Mutating a minibinder against a DUF985 domain-containing protein

The starting design is an 89-residue minibinder that rests its first and fourth helices against a DUF985 domain-containing protein from Actinomycetes. All structures and binding effects described here are computed, and confirming them would take experiments.

Target sequence: MSERPELAEALDLQPHPEGGWFRETYRSPVEFEPDGYDGARASATAIHFLLLPHEKSAPHTVRSDEIWLWQRGGPLLLNIGGDEVILGPDVERGQLLQAVVPAGVSQAARPAGDDYVLVSCVVAPGFDFADFRLD

Starting design: LEQERLKLEMIINAFEREGSEELVRKGKRVYDLVVRFAAGQSEERARELRAAFEELLEAILRNFKDEGTKQLLYRGIESMRRRILRPYQ

Co-folded model of the target and the binder:
Amino acid sequence: MSERPELAEALDLQPHPEGGWFRETYRSPVEFEPDGYDGARASATAIHFLLLPHEKSAPHTVRSDEIWLWQRGGPLLLNIGGDEVILGPDVERGQLLQAVVPAGVSQAARPAGDDYVLVSCVVAPGFDFADFRLD
Amino acid sequence: LEQERLKLEMIINAFEREGSEELVRKGKRVYDLVVRFAAGQSEERARELRAAFEELLEAILRNFKDEGTKQLLYRGIESMRRRILRPYQ
Repeated sequence: MSERPELAEALDLQPHPEGGWFRETYRSPVEFEPDGYDGARASATAIHFLLLPHEKSAPHTVRSDEIWLWQRGGPLLLNIGGDEVILGPDVERGQLLQAVVPAGVSQAARPAGDDYVLVSCVVAPGFDFADFRLD
Repeated sequence: LEQERLKLEMIINAFEREGSEELVRKGKRVYDLVVRFAAGQSEERARELRAAFEELLEAILRNFKDEGTKQLLYRGIESMRRRILRPYQ
């Protein structure tokens, strides 16, 4: 009945505003002022990101590139600008271990099956909520 | 102001998942005042909205132990306040 799944507790994940559970695991101490941004950004950020079977990452864009890296659980459906890919461990069936969502391209995600999905997401230049837009 | 309203809805849902009645109440207050401000801007409405933003920012600092989530939400709300209220300081 708890909304905080056992894996989220083990990895100390918190609810993410866009859906699912997350924790920032890396924020580069190297900062710069990239062209087209409204101030300084870390060179990169990374999170753990967990989706339960009924959860999703709603359609959105980020000003920076975002790399999704499958870590464990079931396969993940990732929509990149209208094209769908499946992240997961079965590379022999065409599942991808990672994929890049290019800057400004719409993205959405949900578990493809009945299992949770744990990924890492890396954003470069690093994530800032000002760069995030809901579709 | 459409994106700001959408982001506030997303943030309020996160407050509900956190289980903080204070954050939900203050988030909804800011949302209502943003809607009112969008419908007709004035110094009085700007002052009301600024005060509500300050209360929400303080509540974020009090109600989250996780530094990453705290900083994400704080910076997001602060940026939103700056964009919305720029003409009124």

On the binder's helix 1, Met10 lies against the target's Pro17, Glu18, Phe129, Phe132 and Leu134, while the binder's Gln3, Lys7 and Arg17 hydrogen-bond to the target backbone. From helix 4, the binder's Leu72 reaches the target's Pro17, Phe127 and Phe129. Each variant is made from the running best, initially this design, and compared with it.

The first variant changes the binder's Thr69 to Glu on helix 4, where threonine only grazes the target's Gln14 and Phe22. The predicted effect is negative. No reliable pose emerges, so the cause is uncertain, but a charge may be poorly tolerated beside an aromatic ring.

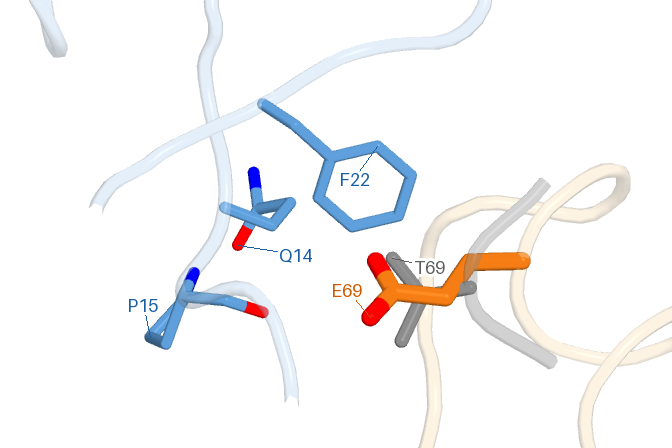
Thr69 to Glu overlaid on the earlier pose, with the old side chain gray, the new one orange and target Gln14, Pro15 and Phe22 blue. Here and below, any dashes link polar atoms that lie close in one sampled model; a bond that most other predictions lack is treated as absent in the text.

Next comes Lys7 to Phe on the binder's helix 1. The lysine touches the target's Phe129 and Phe132 and hydrogen-bonds to their backbone. Predicted binding is about the same, and lysine stays. The ring meets target Phe129, but the binder's Met10 and Ile11 lose that contact and backbone hydrogen bonds disappear, so gains and losses may cancel.

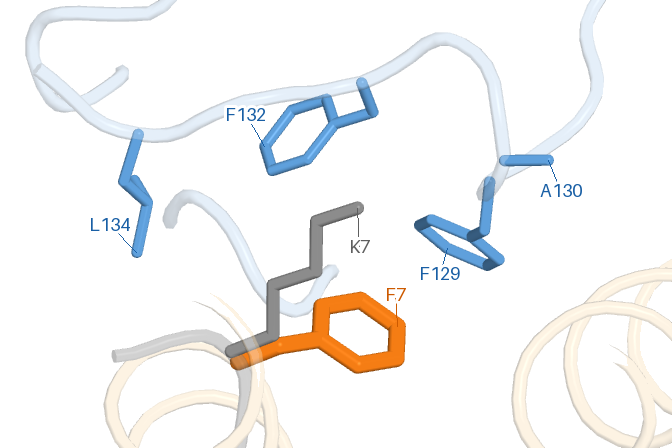
Lys7 to Phe, with target Phe129, Ala130, Phe132 and Leu134.

Met10 to Gln alters the binder residue nestled among the target's Pro17, Glu18, Phe129, Phe132 and Leu134. This variant is predicted to bind worse. It cannot be placed with confidence, though a polar amide plausibly suits these largely hydrophobic surroundings less than methionine does.

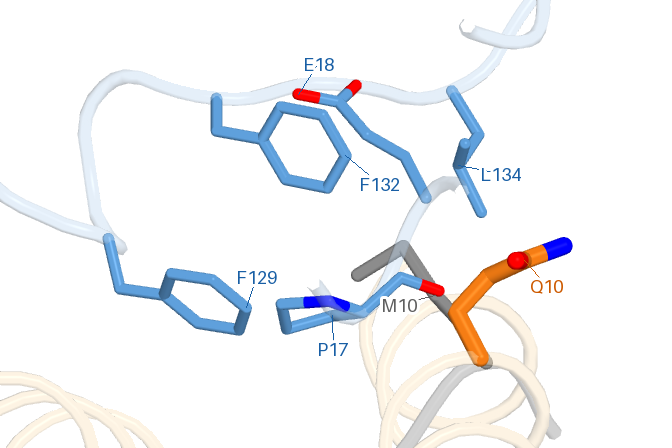
Met10 to Gln, among target Pro17, Glu18, Phe129, Phe132 and Leu134.

Lys7 to Trp again replaces the binder lysine that bonds to the backbone of target Phe129 and Phe132. The result is a predicted loss, with no dependable pose. Since phenylalanine is tolerated here, the bulk of tryptophan is a likelier cause than the missing charge.

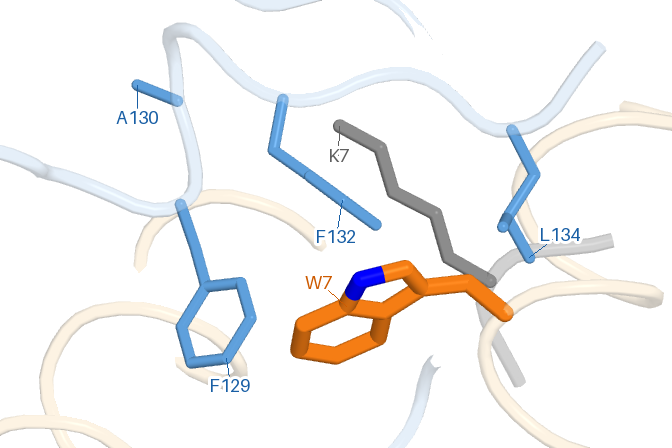
Lys7 to Trp, beside target Phe129, Ala130, Phe132 and Leu134.

Two mutations on the binder's helix 1 come together, Leu6 to Phe and Met10 to Phe. The leucine just brushes target Leu134, which is also part of the patch around the methionine. The modelled interface deteriorates, and the pose is uncertain. Two rings one turn apart may crowd the surface, but their effects cannot be separated here.

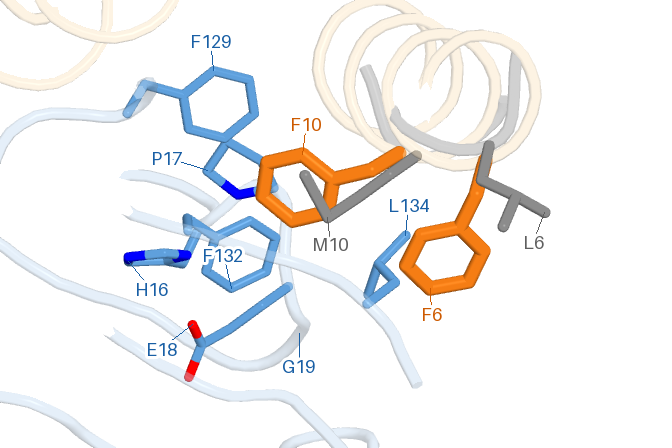
Leu6 to Phe and Met10 to Phe overlaid on the earlier pose, near target Pro17, Glu18, Phe132 and Leu134.

Another helix 1 pair is Gln3 to Val and Ala14 to Glu. The glutamine lies against target Arg133 and bonds to the backbone of target Leu134, while the alanine touches target Pro17. The predicted effect is negative, again without a trustworthy pose. Valine has no side-chain hydrogen bond to offer, and glutamate brings size and charge to a nonpolar contact, so either could be responsible.

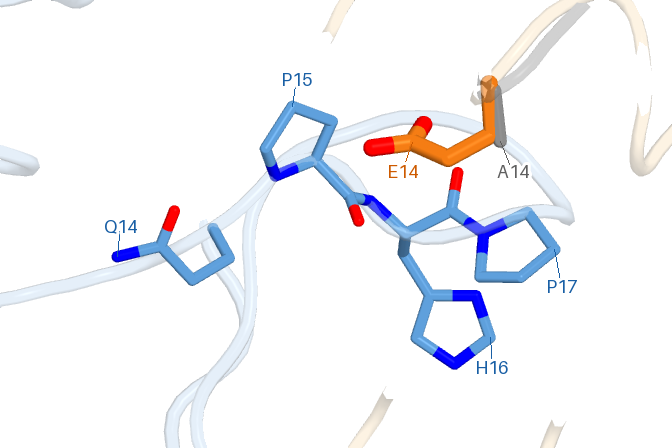
Ala14 to Glu overlaid on the earlier pose, with target Gln14, Pro15, His16 and Pro17.

The next variant combines the binder's Ile11 to Phe on helix 1 with Phe64 to Tyr in a loop. The isoleucine touches target Phe129, and the loop residue has no lasting target contact. There is a large predicted gain, and this becomes the running best. The binder's Phe11 spans target Pro17 and Phe129, and its Leu73 now reaches that proline, although its Lys7 and Met10 stop packing against target Phe129. Aromatic rings sit well against proline, and the new tyrosine makes no consistent contact, so position 11 is the likelier source, though this pair cannot establish that.

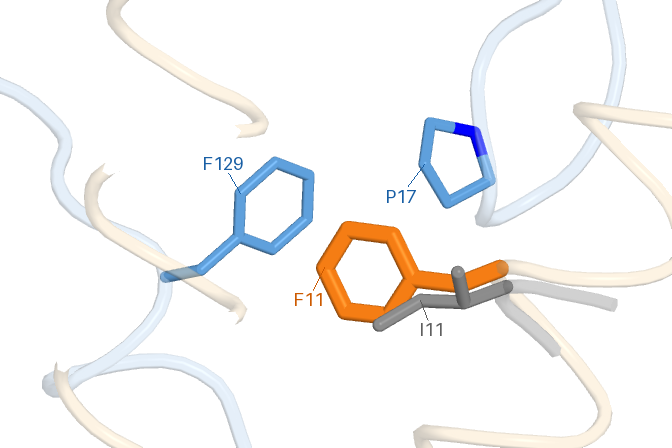
Ile11 to Phe, with target Pro17 and Phe129.

Ala14 to Leu is then paired with Leu72 to Gln. The binder's alanine touches target Pro17, and its helix 4 leucine now sits among target Phe22, Phe127 and Phe129. The variant is predicted to bind far worse. The new leucine adds target Pro15, but the glutamine, while bonding to target Glu24, keeps only Phe22 of the three target rings. Lost hydrophobic packing is a plausible cause, and extra bulk at position 14 may contribute.

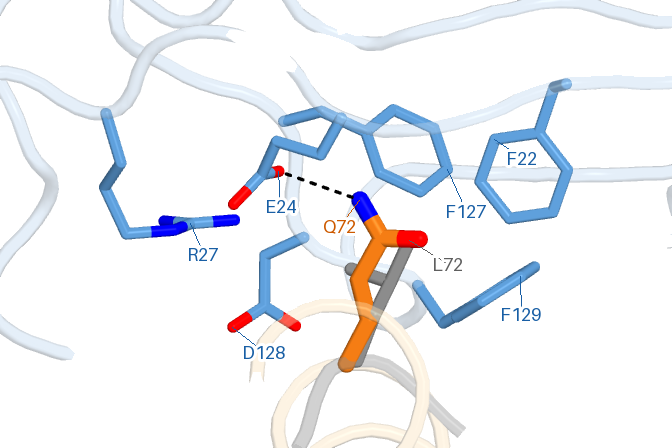
Leu72 to Gln, with target Phe22, Glu24, Phe127 and Phe129.

Further along the binder's helix 4, Arg83 to Val replaces a residue that only skims target Ala130. The modelled interface improves, and the mutation is carried forward. Valine makes no persistent target contact, but the binder's Ser79 now rests on target Ala130. The benefit seems indirect, perhaps because removing a long charged side chain lets the helix settle.

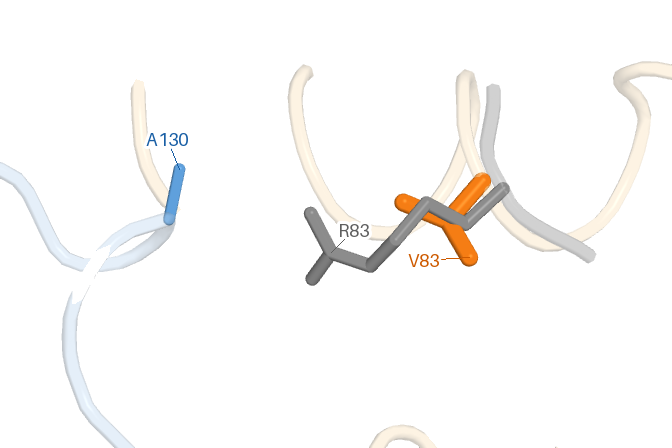
Arg83 to Val, near target Ala130.

Met10 to Phe now appears alone, at a point when the binder's methionine contacts target Pro17, Glu18, Phe132 and Leu134. A large predicted loss follows. The ring keeps most of these partners but trades target Phe132 for target Ala58. Taken with the glutamine variant, this suggests that the site needs a flexible shape as well as hydrophobicity.

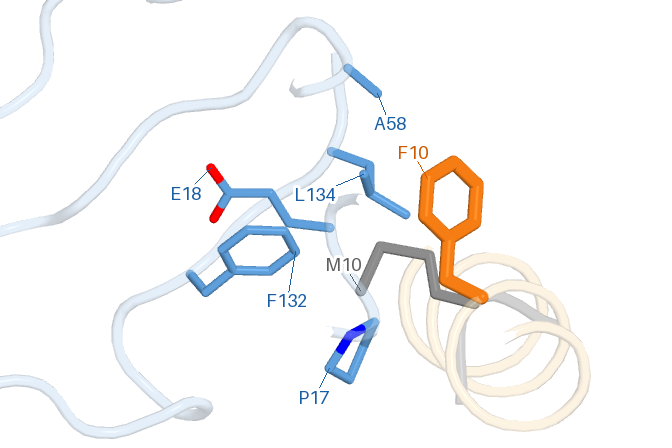
Met10 to Phe, among target Pro17, Glu18, Ala58, Phe132 and Leu134.

Leu72 to Phe changes the binder residue lying against target Phe22, Phe127 and Phe129. The predicted effect is negative. The ring retains those partners and adds target His16, yet the binder's Arg75 loses a salt bridge to target Asp128, and the binder's Glu18 leaves target Pro15. A larger residue may gain contacts of its own while disturbing useful ones elsewhere.

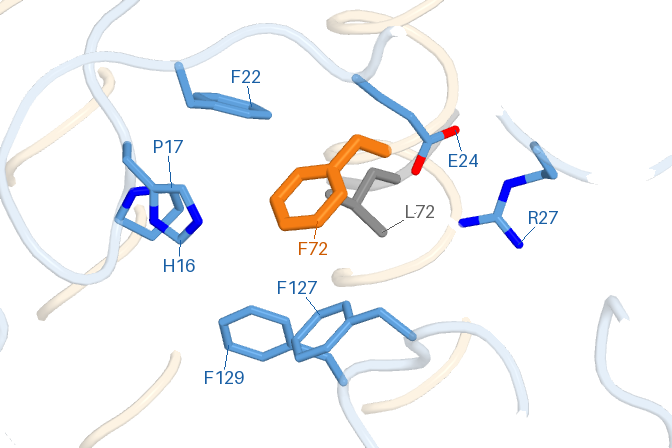
Leu72 to Phe, with target His16, Phe22, Phe127 and Phe129.

Ala14 to Arg and Leu73 to Val alter binder residues on helices 1 and 4 that both touch target Pro17. The modelled interface deteriorates sharply. The arginine hydrogen-bonds to target Gln14, but the binder shifts, and neither the valine nor the binder's Phe11 holds the proline. A long side chain at position 14, a shortened one at 73, or both may undo the packing there.

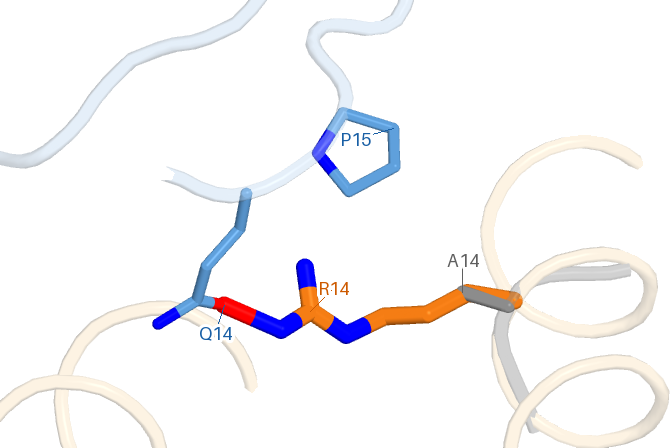
Ala14 to Arg, with the earlier binder overlaid on the new pose beside target Gln14 and Pro15.

On helix 1, Glu18 to Lys reverses the charge of a binder residue that leans on target Pro15. This variant is predicted to bind better and becomes the running best. The lysine keeps that contact and adds a hydrogen bond to target Gln14, while the binder's Ala14 also reaches target Pro15. The added bond and closer fit probably account for the gain.

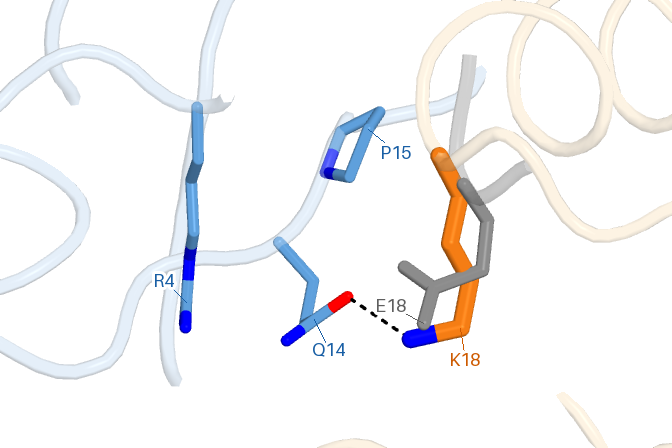
Binder Glu18 to Lys, with target Arg4, Gln14 and Pro15.

Phe11 to Ile is next combined with Arg75 to Lys. The binder's phenylalanine touches target Pro17 and Phe129, and its helix 4 arginine pairs with target Asp128 while lying near target Arg27. The predicted loss is large. Isoleucine retains only the proline, and lysine loses the salt bridge but remains near the like charge. The binder's Leu73 and Ser79 also lose contacts, and both mutations may contribute.

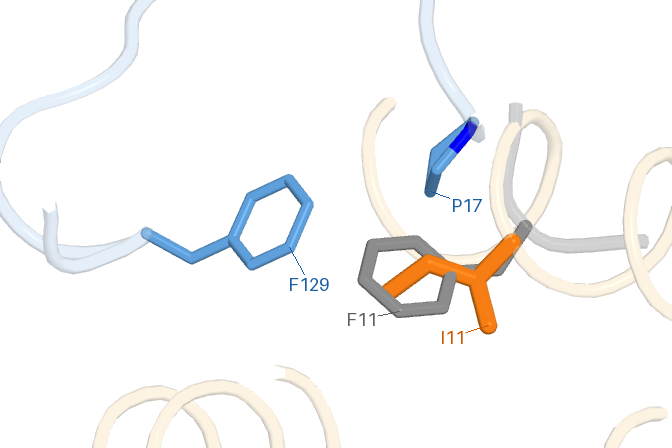
Phe11 to Ile in the paired variant, with target Pro17 and Phe129.

Ser79 to Arg replaces the small binder residue on helix 4 that rests on target Ala130. The variant is predicted to bind worse. Arginine keeps that contact and forms salt bridges with target Asp38 and Asp128, but also approaches target Arg41. Repulsion or bulk may outweigh the bridges, though the contacts do not clearly explain the result.

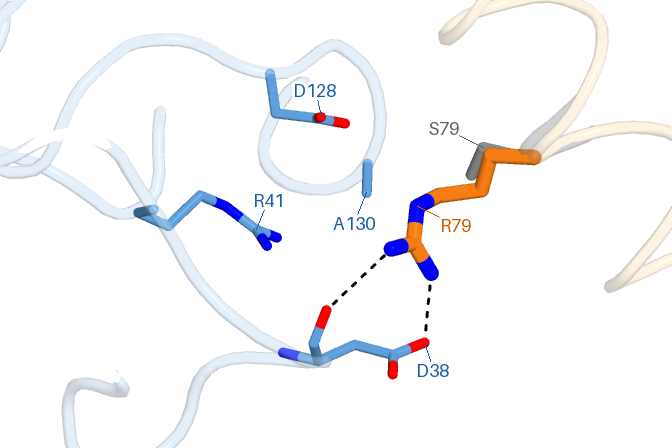
Ser79 to Arg, with target Asp38, Arg41, Asp128 and Ala130.

Phe11 to Ile, made alone, replaces the binder ring spanning target Pro17 and Phe129. The predicted effect is strongly negative. Isoleucine still touches both, but on helix 4 the binder's Leu72, Leu73 and Ser79 lose target Phe129, Pro17 and Ala130, respectively. With the binder's Tyr64 unchanged, this isolates the value of the ring, which seems to help seat both helices.

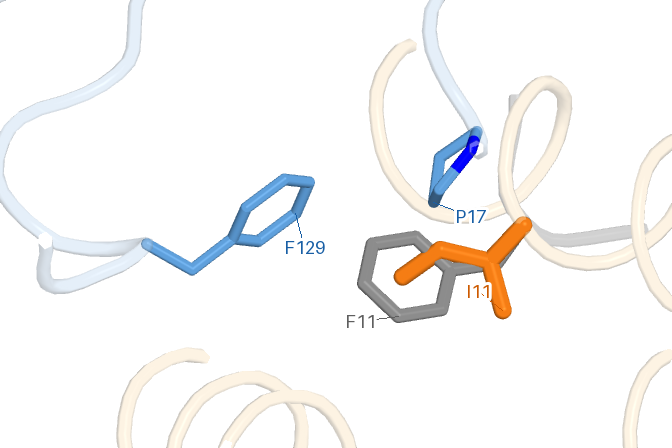
Phe11 to Ile alone, with target Pro17 and Phe129.

The best design overall carries Ile11 to Phe, Glu18 to Lys, Phe64 to Tyr and Arg83 to Val. It has a confidently modelled interface and is predicted to bind far better than the start.

Final design: LEQERLKLEMFINAFERKGSEELVRKGKRVYDLVVRFAAGQSEERARELRAAFEELLEAILRNYKDEGTKQLLYRGIESMRRVILRPYQ

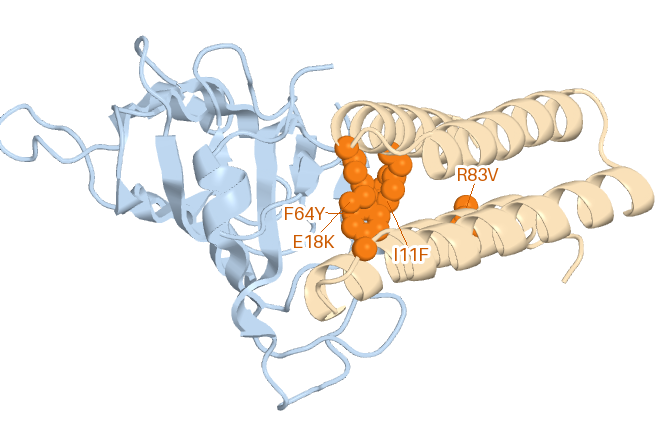
The whole final complex, with the target pale blue, the binder pale orange and side chains that differ from the start as orange spheres.

Against this target, the predictions favor a closely fitted hydrophobic face around the target's Pro17, Phe22, Phe127, Phe129 and Phe132. On the binder, that means an aromatic ring at position 11, a flexible methionine at 10 and a leucine at 72. A small alanine at 14 and a leucine at 73 also appear preferred, although that evidence comes only from paired mutations.

Around this face, the predictions favor a binder lysine at 18 bonding to target Gln14, a small residue at 79, and valine over arginine at 83. The binder's Gln3, Lys7 and Arg17 bond to the target backbone, though position 7 tolerates phenylalanine, and its Arg75 pairs with target Asp128. Its Tyr64 touches target Gln14 in the final model but is never tested alone. The binder changes to avoid are polar residues or rings at 10, a ring or probably a polar residue at 72, tryptophan at 7, glutamate at 69 and arginine at 79, even where they add contacts.